Fitting a nanobody to a universal stress protein

How do you cover a surface that is both oily and charged? This site on a universal stress protein from Ligilactobacillus ubinensis mixes aromatic rings and methionines with acidic side chains and loop backbone. A binder has to bury the nonpolar parts without leaving the polar ones short of partners.

Here is the target: MYKHILIGIDGSKQAKQAFTIGCSLAEALNAKISLLWVINRDRSMDISFGASEDFYREQAQYARENLQPYIKEATDKKLTVSENVLVGNAKNILADTFPKENGIDLIVIGQTGMNNIEKLVVGSHTSYVIRNSACDVLVVK

And here is the starting nanobody: EVQLVESGGGLVQTGDSLRLSCAASGSDSIIFYMAWFRQAPGKQRELVARVNPKGTAHYADFAKVRFTISRDTAKQTVYLQMSSLRPEDTAVYYCAVLGPDGNYWGQGTQVTVSS

A model of the two together, with the target as the first chain:
Amino acid sequence: MYKHILIGIDGSKQAKQAFTIGCSLAEALNAKISLLWVINRDRSMDISFGASEDFYREQAQYARENLQPYIKEATDKKLTVSENVLVGNAKNILADTFPKENGIDLIVIGQTGMNNIEKLVVGSHTSYVIRNSACDVLVVK
Amino acid sequence: EVQLVESGGGLVQTGDSLRLSCAASGSDSIIFYMAWFRQAPGKQRELVARVNPKGTAHYADFAKVRFTISRDTAKQTVYLQMSSLRPEDTAVYYCAVLGPDGNYWGQGTQVTVSS
Repeated sequence: MYKHILIGIDGSKQAKQAFTIGCSLAEALNAKISLLWVINRDRSMDISFGASEDFYREQAQYARENLQPYIKEATDKKLTVSENVLVGNAKNILADTFPKENGIDLIVIGQTGMNNIEKLVVGSHTSYVIRNSACDVLVVK
Repeated sequence: EVQLVESGGGLVQTGDSLRLSCAASGSDSIIFYMAWFRQAPGKQRELVARVNPKGTAHYADFAKVRFTISRDTAKQTVYLQMSSLRPEDTAVYYCAVLGPDGNYWGQGTQVTVSS
């Protein structure tokens, strides 16, 4: 059924739950996993925080470090897993470009993002992925 | 929901020090950057400093010598130690955090430095 599962990771508790469920599915289906952490970049964010290349490089390094325990856990379960840290438009990368370029047939993501404010609005990235992705989406609550 | 509460502002004299603090609550995940911004009357809001979870800081040029940002990740709290304050440091100081969908801001705390 599913052969290549994308799991969206952002450091949140719900992303950890998404990882757990995504790994269980991959085991049952003999599927491979792509872990994806997108560092969102747009011009208004650059202006707000006075961003430089250091700003994005620091986030990318942090994301790679925080993905290592996930990689180890998946590898310990004998799963094929890839680490992906990208800088760009998070909605578009999650919903469209990464899935198309990598043959993703299932996206597993949390209902909300990195903080509780998103729960009241229902994470804007999650809502966008549901509406705009060509493949199936599993939302972990 | 993330709520940011600033404290530590006030009226001080030139040469004084102040320590601002800001506590973030309502987040169930790691906040990557915590930051201080300031806005003087009639001016644009500007970054003062930001700090990542490892304690690595970045400062605006005007802040590098006189200000120190730090954080207590366990308490989700960021601090700004301001030394040798000058009248031009008079501004509303805002706490900010970087979220995945954008920035979250506190209500601000007034710092006024008299001659």

Numbering runs sequentially along each chain, not by an antibody scheme, and every swap is in the nanobody. All the structures and binding changes that follow are computed predictions, not laboratory observations. Each variant is compared with the working design, the best one so far.

1. We begin with F32I/K54R/D101T. In CDR1, F32 lies against the target's E58, Q59 and Y62. In CDR2, K54 pairs with target E65, and in CDR3, D101 hydrogen-bonds to target H125. The variant scores far below the starting design, which we keep. No reliable pose emerges, so we cannot tell which swap is responsible.

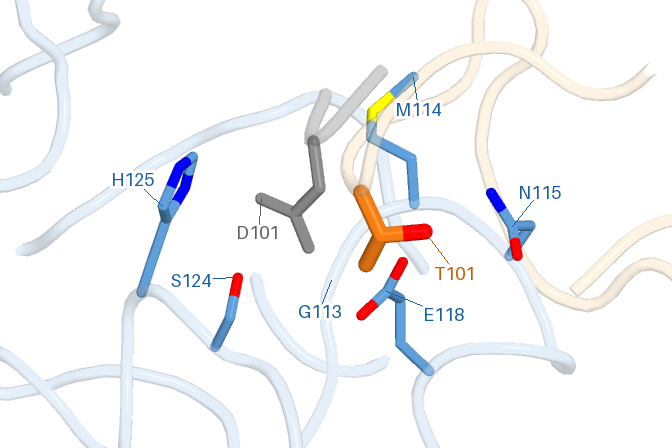
D101T laid onto the earlier design's pose near target M114, S124 and H125, with the old side chain gray, the new one orange and the target blue. Here and below, any dashes link polar atoms that lie close in one sampled model; the text follows the consensus of the predictions, so the two can differ.

2. Take Y33W/K54R/L98K. Y33 in CDR1 touches the target's F55 and Q59 and hydrogen-bonds to E58, K54 has its salt bridge, and L98 in CDR3 sits against target M45, F49 and F55. The predicted effect is positive, and all three swaps enter the working design. W33 adds target F49 to its contacts, while R54 keeps the bridge and reaches Y62. K98 stays against F55 but also pairs with target D46 and bonds to the backbone of N40. Lysine plausibly suits this mixed patch, with a nonpolar stem for the ring and a charged tip for the acid, though the credit cannot be divided.

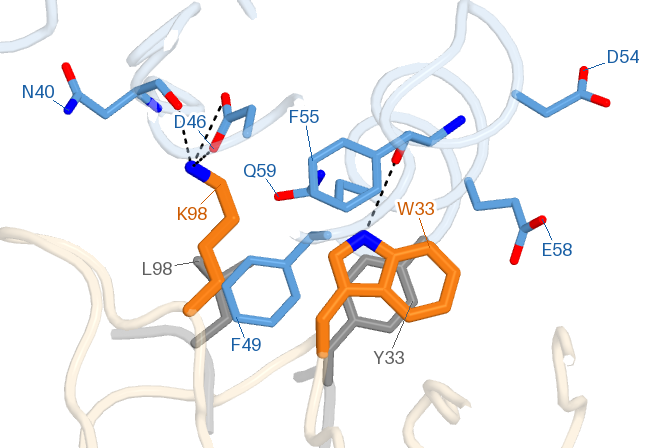
Y33W and L98K among target N40, D46, F49, F55, E58 and Q59.

3. Now S29D/D101A. S29 in CDR1 currently hydrogen-bonds to the target's D10, and D101 rests on its H125. This pair scores far below the working design and is dropped. There is no dependable pose to inspect, but trading a hydroxyl for a carboxylate beside another acid could turn a hydrogen bond into repulsion. D101A may contribute too.

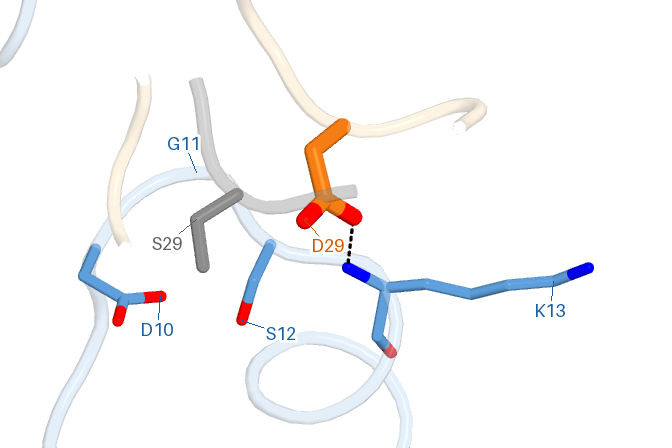
S29D beside target D10, G11, S12 and K13.

4. F32S/P53V changes two residues that touch the target's Y62, one from CDR1 and one from CDR2. The predicted effect is strongly negative, so both stay as they were. The complex has no trustworthy pose. Losing the phenyl ring and the rigid proline together may leave too little support against that target helix.

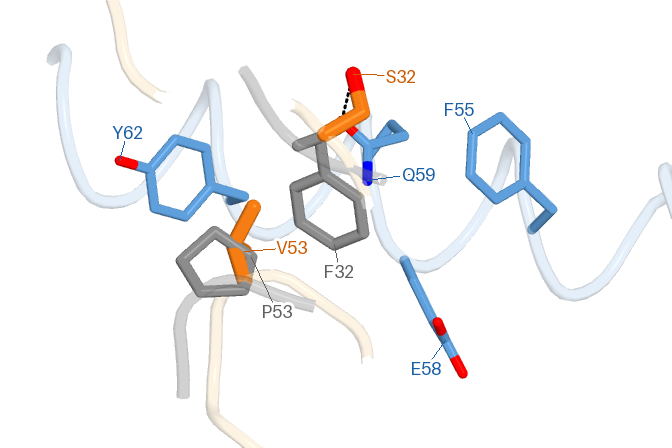
F32S and P53V with target F55, E58, Q59 and Y62.

5. Next comes I30T/D101I. I30 in CDR1 touches the target's G11, W37 and Y62 and shares a backbone hydrogen bond with D10, while D101 lies against H125. The variant scores above the working design and replaces it. T30 keeps all of those contacts except G11, and I101 bonds to target H125 through its backbone. A smaller, still branched residue may fit better at 30, or shedding an acid may help near this acidic surface. Yet the earlier variants also removed that acid, and these contacts do not settle the question.

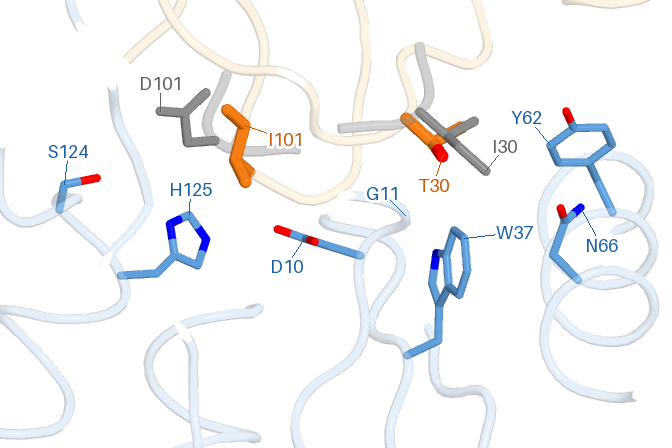
I30T and D101I with target D10, G11, W37, Y62 and H125.

6. N103G is a single swap in CDR3, where the asparagine leans on the target's M45. Its predicted effect is positive, and we carry it forward. The glycine only grazes target N40 and M45, but the nanobody's K98 now lies against M45 and F49, and its S29 gains a bond to the backbone of target D10. Removing a side chain probably gives the loop room or freedom to seat its neighbours better.

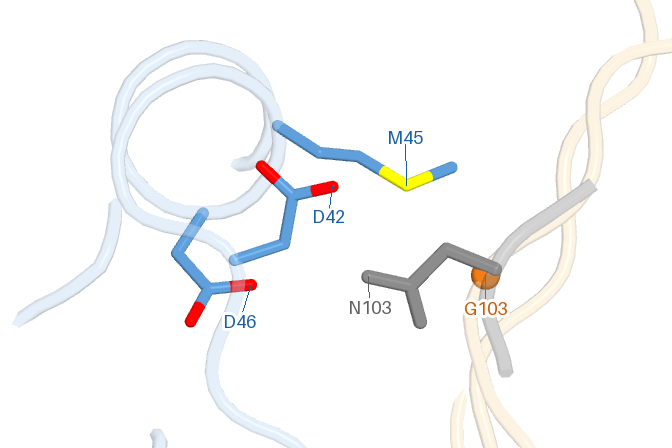
N103G near target D42, M45 and D46.

7. Consider D28L/F32L/R50W. D28 in CDR1 touches the target's S12 and bonds to the backbone of K13, and F32 covers E58, Q59 and Y62. R50 in CDR2 lies on target F49 and F55 and bonds to the backbone of F49. Scoring far below the working design, the variant is set aside. Without a credible pose we can only suspect the lost polar anchors, the lost ring at 32, or both.

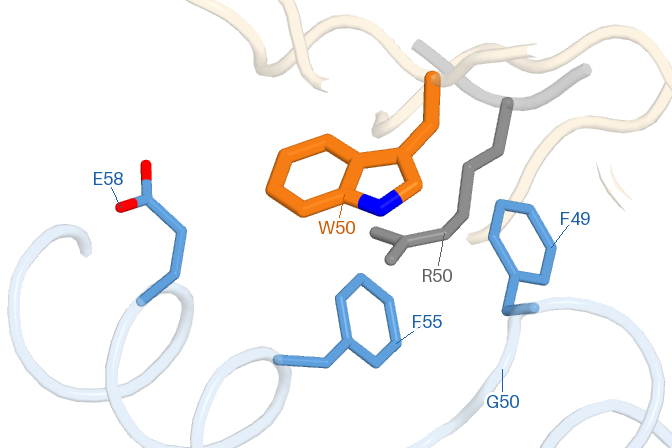
R50W with target F49, G50, F55 and E58.

8. A35P alters a small residue at the end of CDR1 that touches the target's F49. The predicted effect is large and negative, and alanine stays. No pose can be assigned with confidence. Proline lacks an amide hydrogen and restricts the backbone, so it probably disturbs the strand that supports this contact.

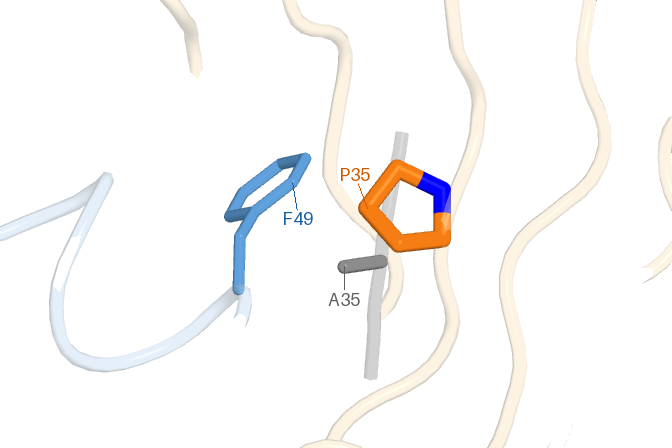
A35P next to target F49.

9. G26S/S29G/T30L stays within CDR1. G26 only brushes the target's G113 and M114, S29 bonds to both the side chain and backbone of D10, and T30 bonds to D10 while touching W37 and Y62. The result scores far below the working design, and nothing is kept. Residues 26 and 29 make no stable contact. L30 still meets the target's rings but loses the bonds to D10, and the nanobody's D28 lets go as well. The loop seems to need its hydrogen bonds more than extra nonpolar bulk.

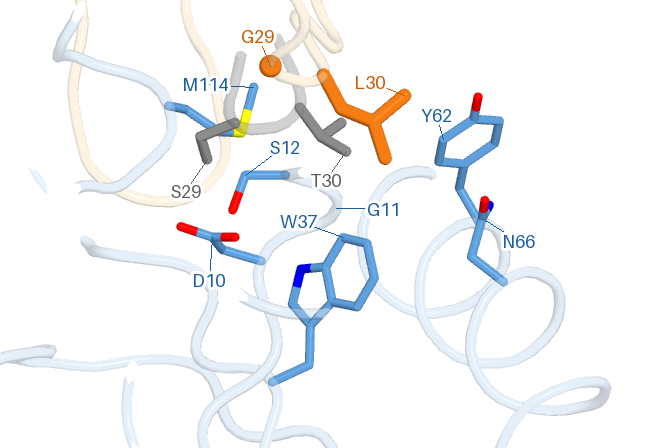
T30L and S29G with target D10, G11, S12, W37 and Y62.

10. G26N/I101Y/Y104E changes three residues that make only glancing contact: G26 with the target's G113 and M114, I101 with D10 and H125, and Y104 with M45. Here the predicted effect is negative, and the working design stands. N26 and E104 remain peripheral. Y101 does settle against target D10, V38 and H125, but the nanobody's S29 loses its bonds to D10. The new ring may be displacing a more useful interaction.

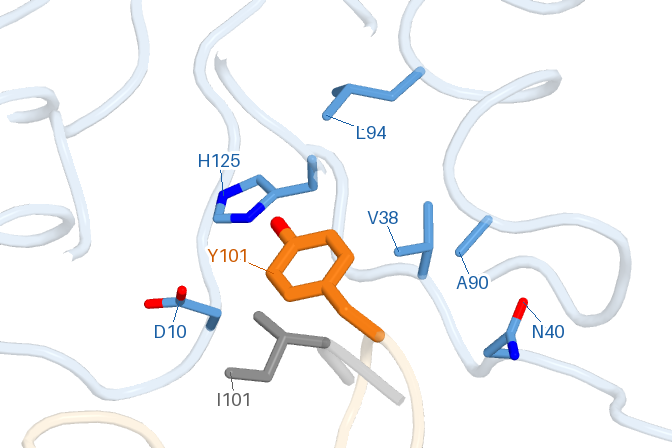
I101Y with target D10, V38, N40 and H125.

11. P53N replaces just the CDR2 proline that rests on the target's Y62. It scores below the working design, so we retain proline. The asparagine keeps the contact and even adds a hydrogen bond to Y62, but the nanobody's K98 comes away from target M45 and F49. Proline may hold the loop in a shape that matters more than the added bond.

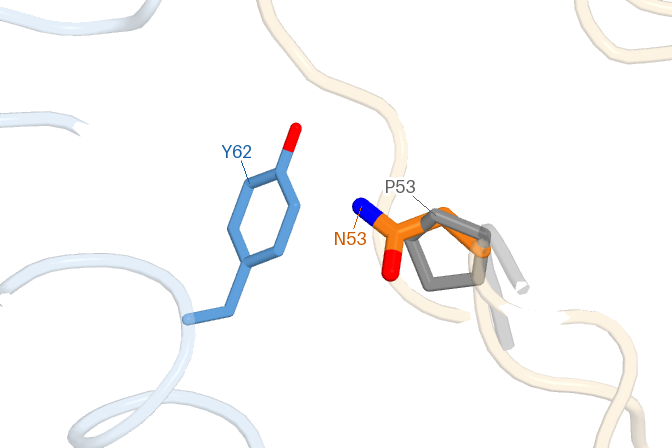
P53N against target Y62.

12. P53S/Y104R changes that same proline along with the CDR3 tyrosine that skims the target's M45. The predicted effect is sharply negative, and neither swap is adopted. S53 hardly reaches target Y62, R104 gains nothing, and the nanobody's W33 slips off target Q59. This again suggests that proline supports the fit, though the arginine may share the cost.

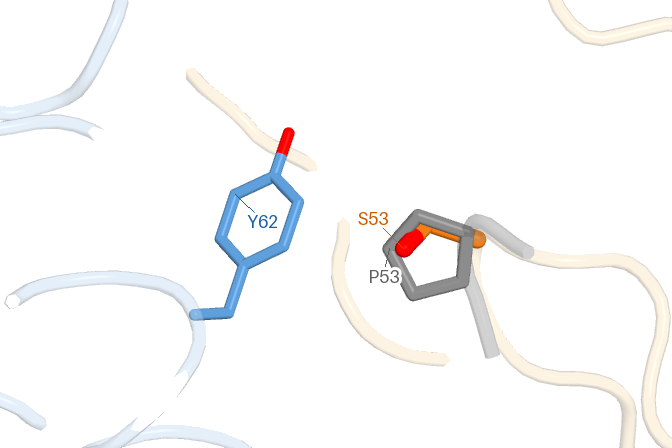
P53S beside target Y62.

13. In D28W/F32T, the old residues are the aspartate at the target's S12 and K13 and the phenylalanine on its E58, Q59 and Y62. We discard this variant, which scores far below the working design. As with every variant lacking F32, no convincing pose appears. The broad ring probably matters, although it is never swapped alone.

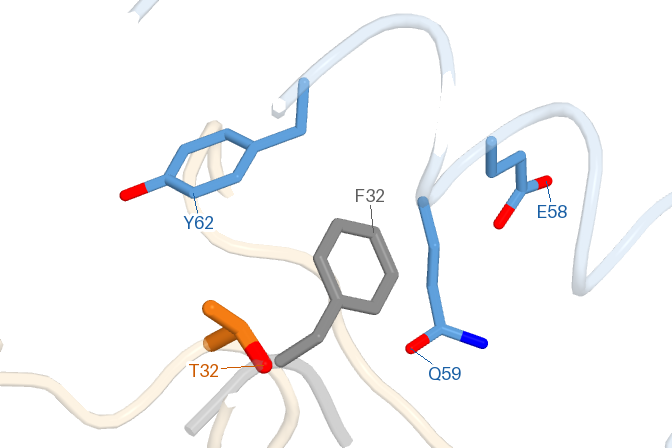
F32T with target E58, Q59 and Y62.

14. G26M/S29N changes the glycine near the target's M114 and the serine bonded to its D10. The predicted effect is strongly negative, leaving the working design unchanged. M26 finds no lasting partner, N29 just grazes target T112, and the nanobody's T30 loses its backbone pairing with D10. Being polar is apparently not enough at 29, where serine's short reach may matter, though losing the flexible glycine could also reshape the loop.

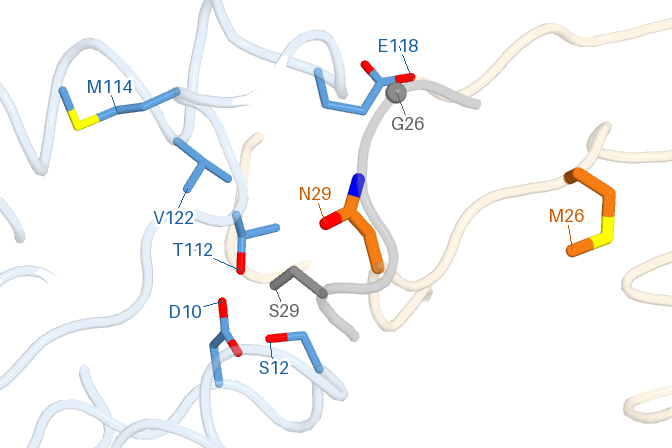
S29N and G26M with target D10, S12, T112 and M114.

15. S29F/K98L/G103N replaces the serine at the target's D10 and restores two starting residues. K98 currently bonds to target N40, pairs with D46 and touches M45, F49 and F55, while G103 barely meets N40 and M45. The variant scores far below the working design and is not taken up. The pose shifts, and CDR1 loses its bonds to target D10 and K13. F29 only skims M114, N103 returns to M45, and L98 keeps F49 and F55 but cannot pair with D46. Giving up polar anchors in two loops is a likely cause.

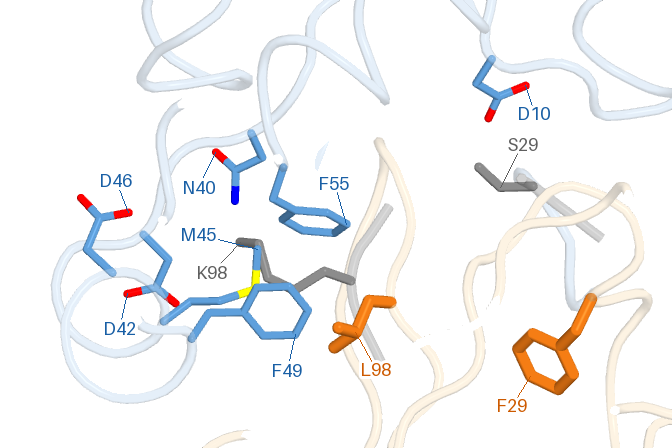
K98L and S29F with target D10, N40, M45, D46, F49 and F55.

The best design is therefore variant 6, which carries I30T/Y33W/K54R/L98K/D101I/N103G. It scores far above the start, and its modelled interface is a confident one.

Its sequence is: EVQLVESGGGLVQTGDSLRLSCAASGSDSTIFWMAWFRQAPGKQRELVARVNPRGTAHYADFAKVRFTISRDTAKQTVYLQMSSLRPEDTAVYYCAVKGPIGGYWGQGTQVTVSS

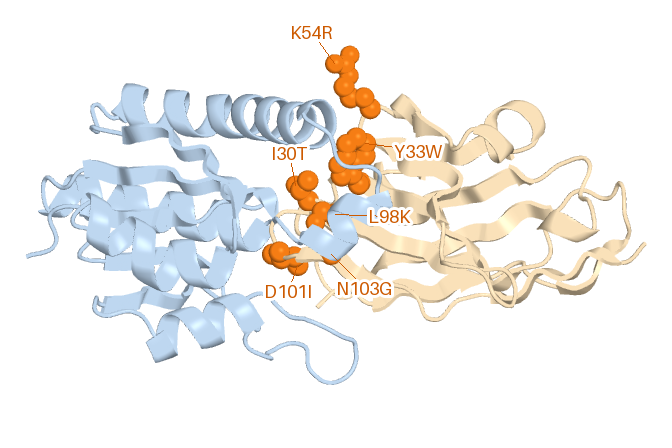
The final complex, with the target pale blue, the nanobody pale orange and the side chains that differ from the start as orange spheres.

So what does this target want? The predictions favor nonpolar cover for its rings, together with well-placed partners for its acids. The nanobody's F32 and P53 meet target Y62, while W33, A35, F37 and the stem of R50 gather around target F49. Small hydroxyl residues at 29 and 30 let CDR1 hydrogen-bond to target D10, with D28 holding the loop nearby. Lysine at 98 serves both needs, lying along the target's M45, F49 and F55 and pairing with D46, and glycine at 103 seems to let it settle.

The predictions argue against proline at 35 and against replacing proline at 53. Less directly, since those swaps come in groups, they also argue against losing the ring at 32, the serine at 29 or the glycine at 26. A new contact at one position is unlikely to improve predicted binding if it loosens the hold on the target's D10 or F49.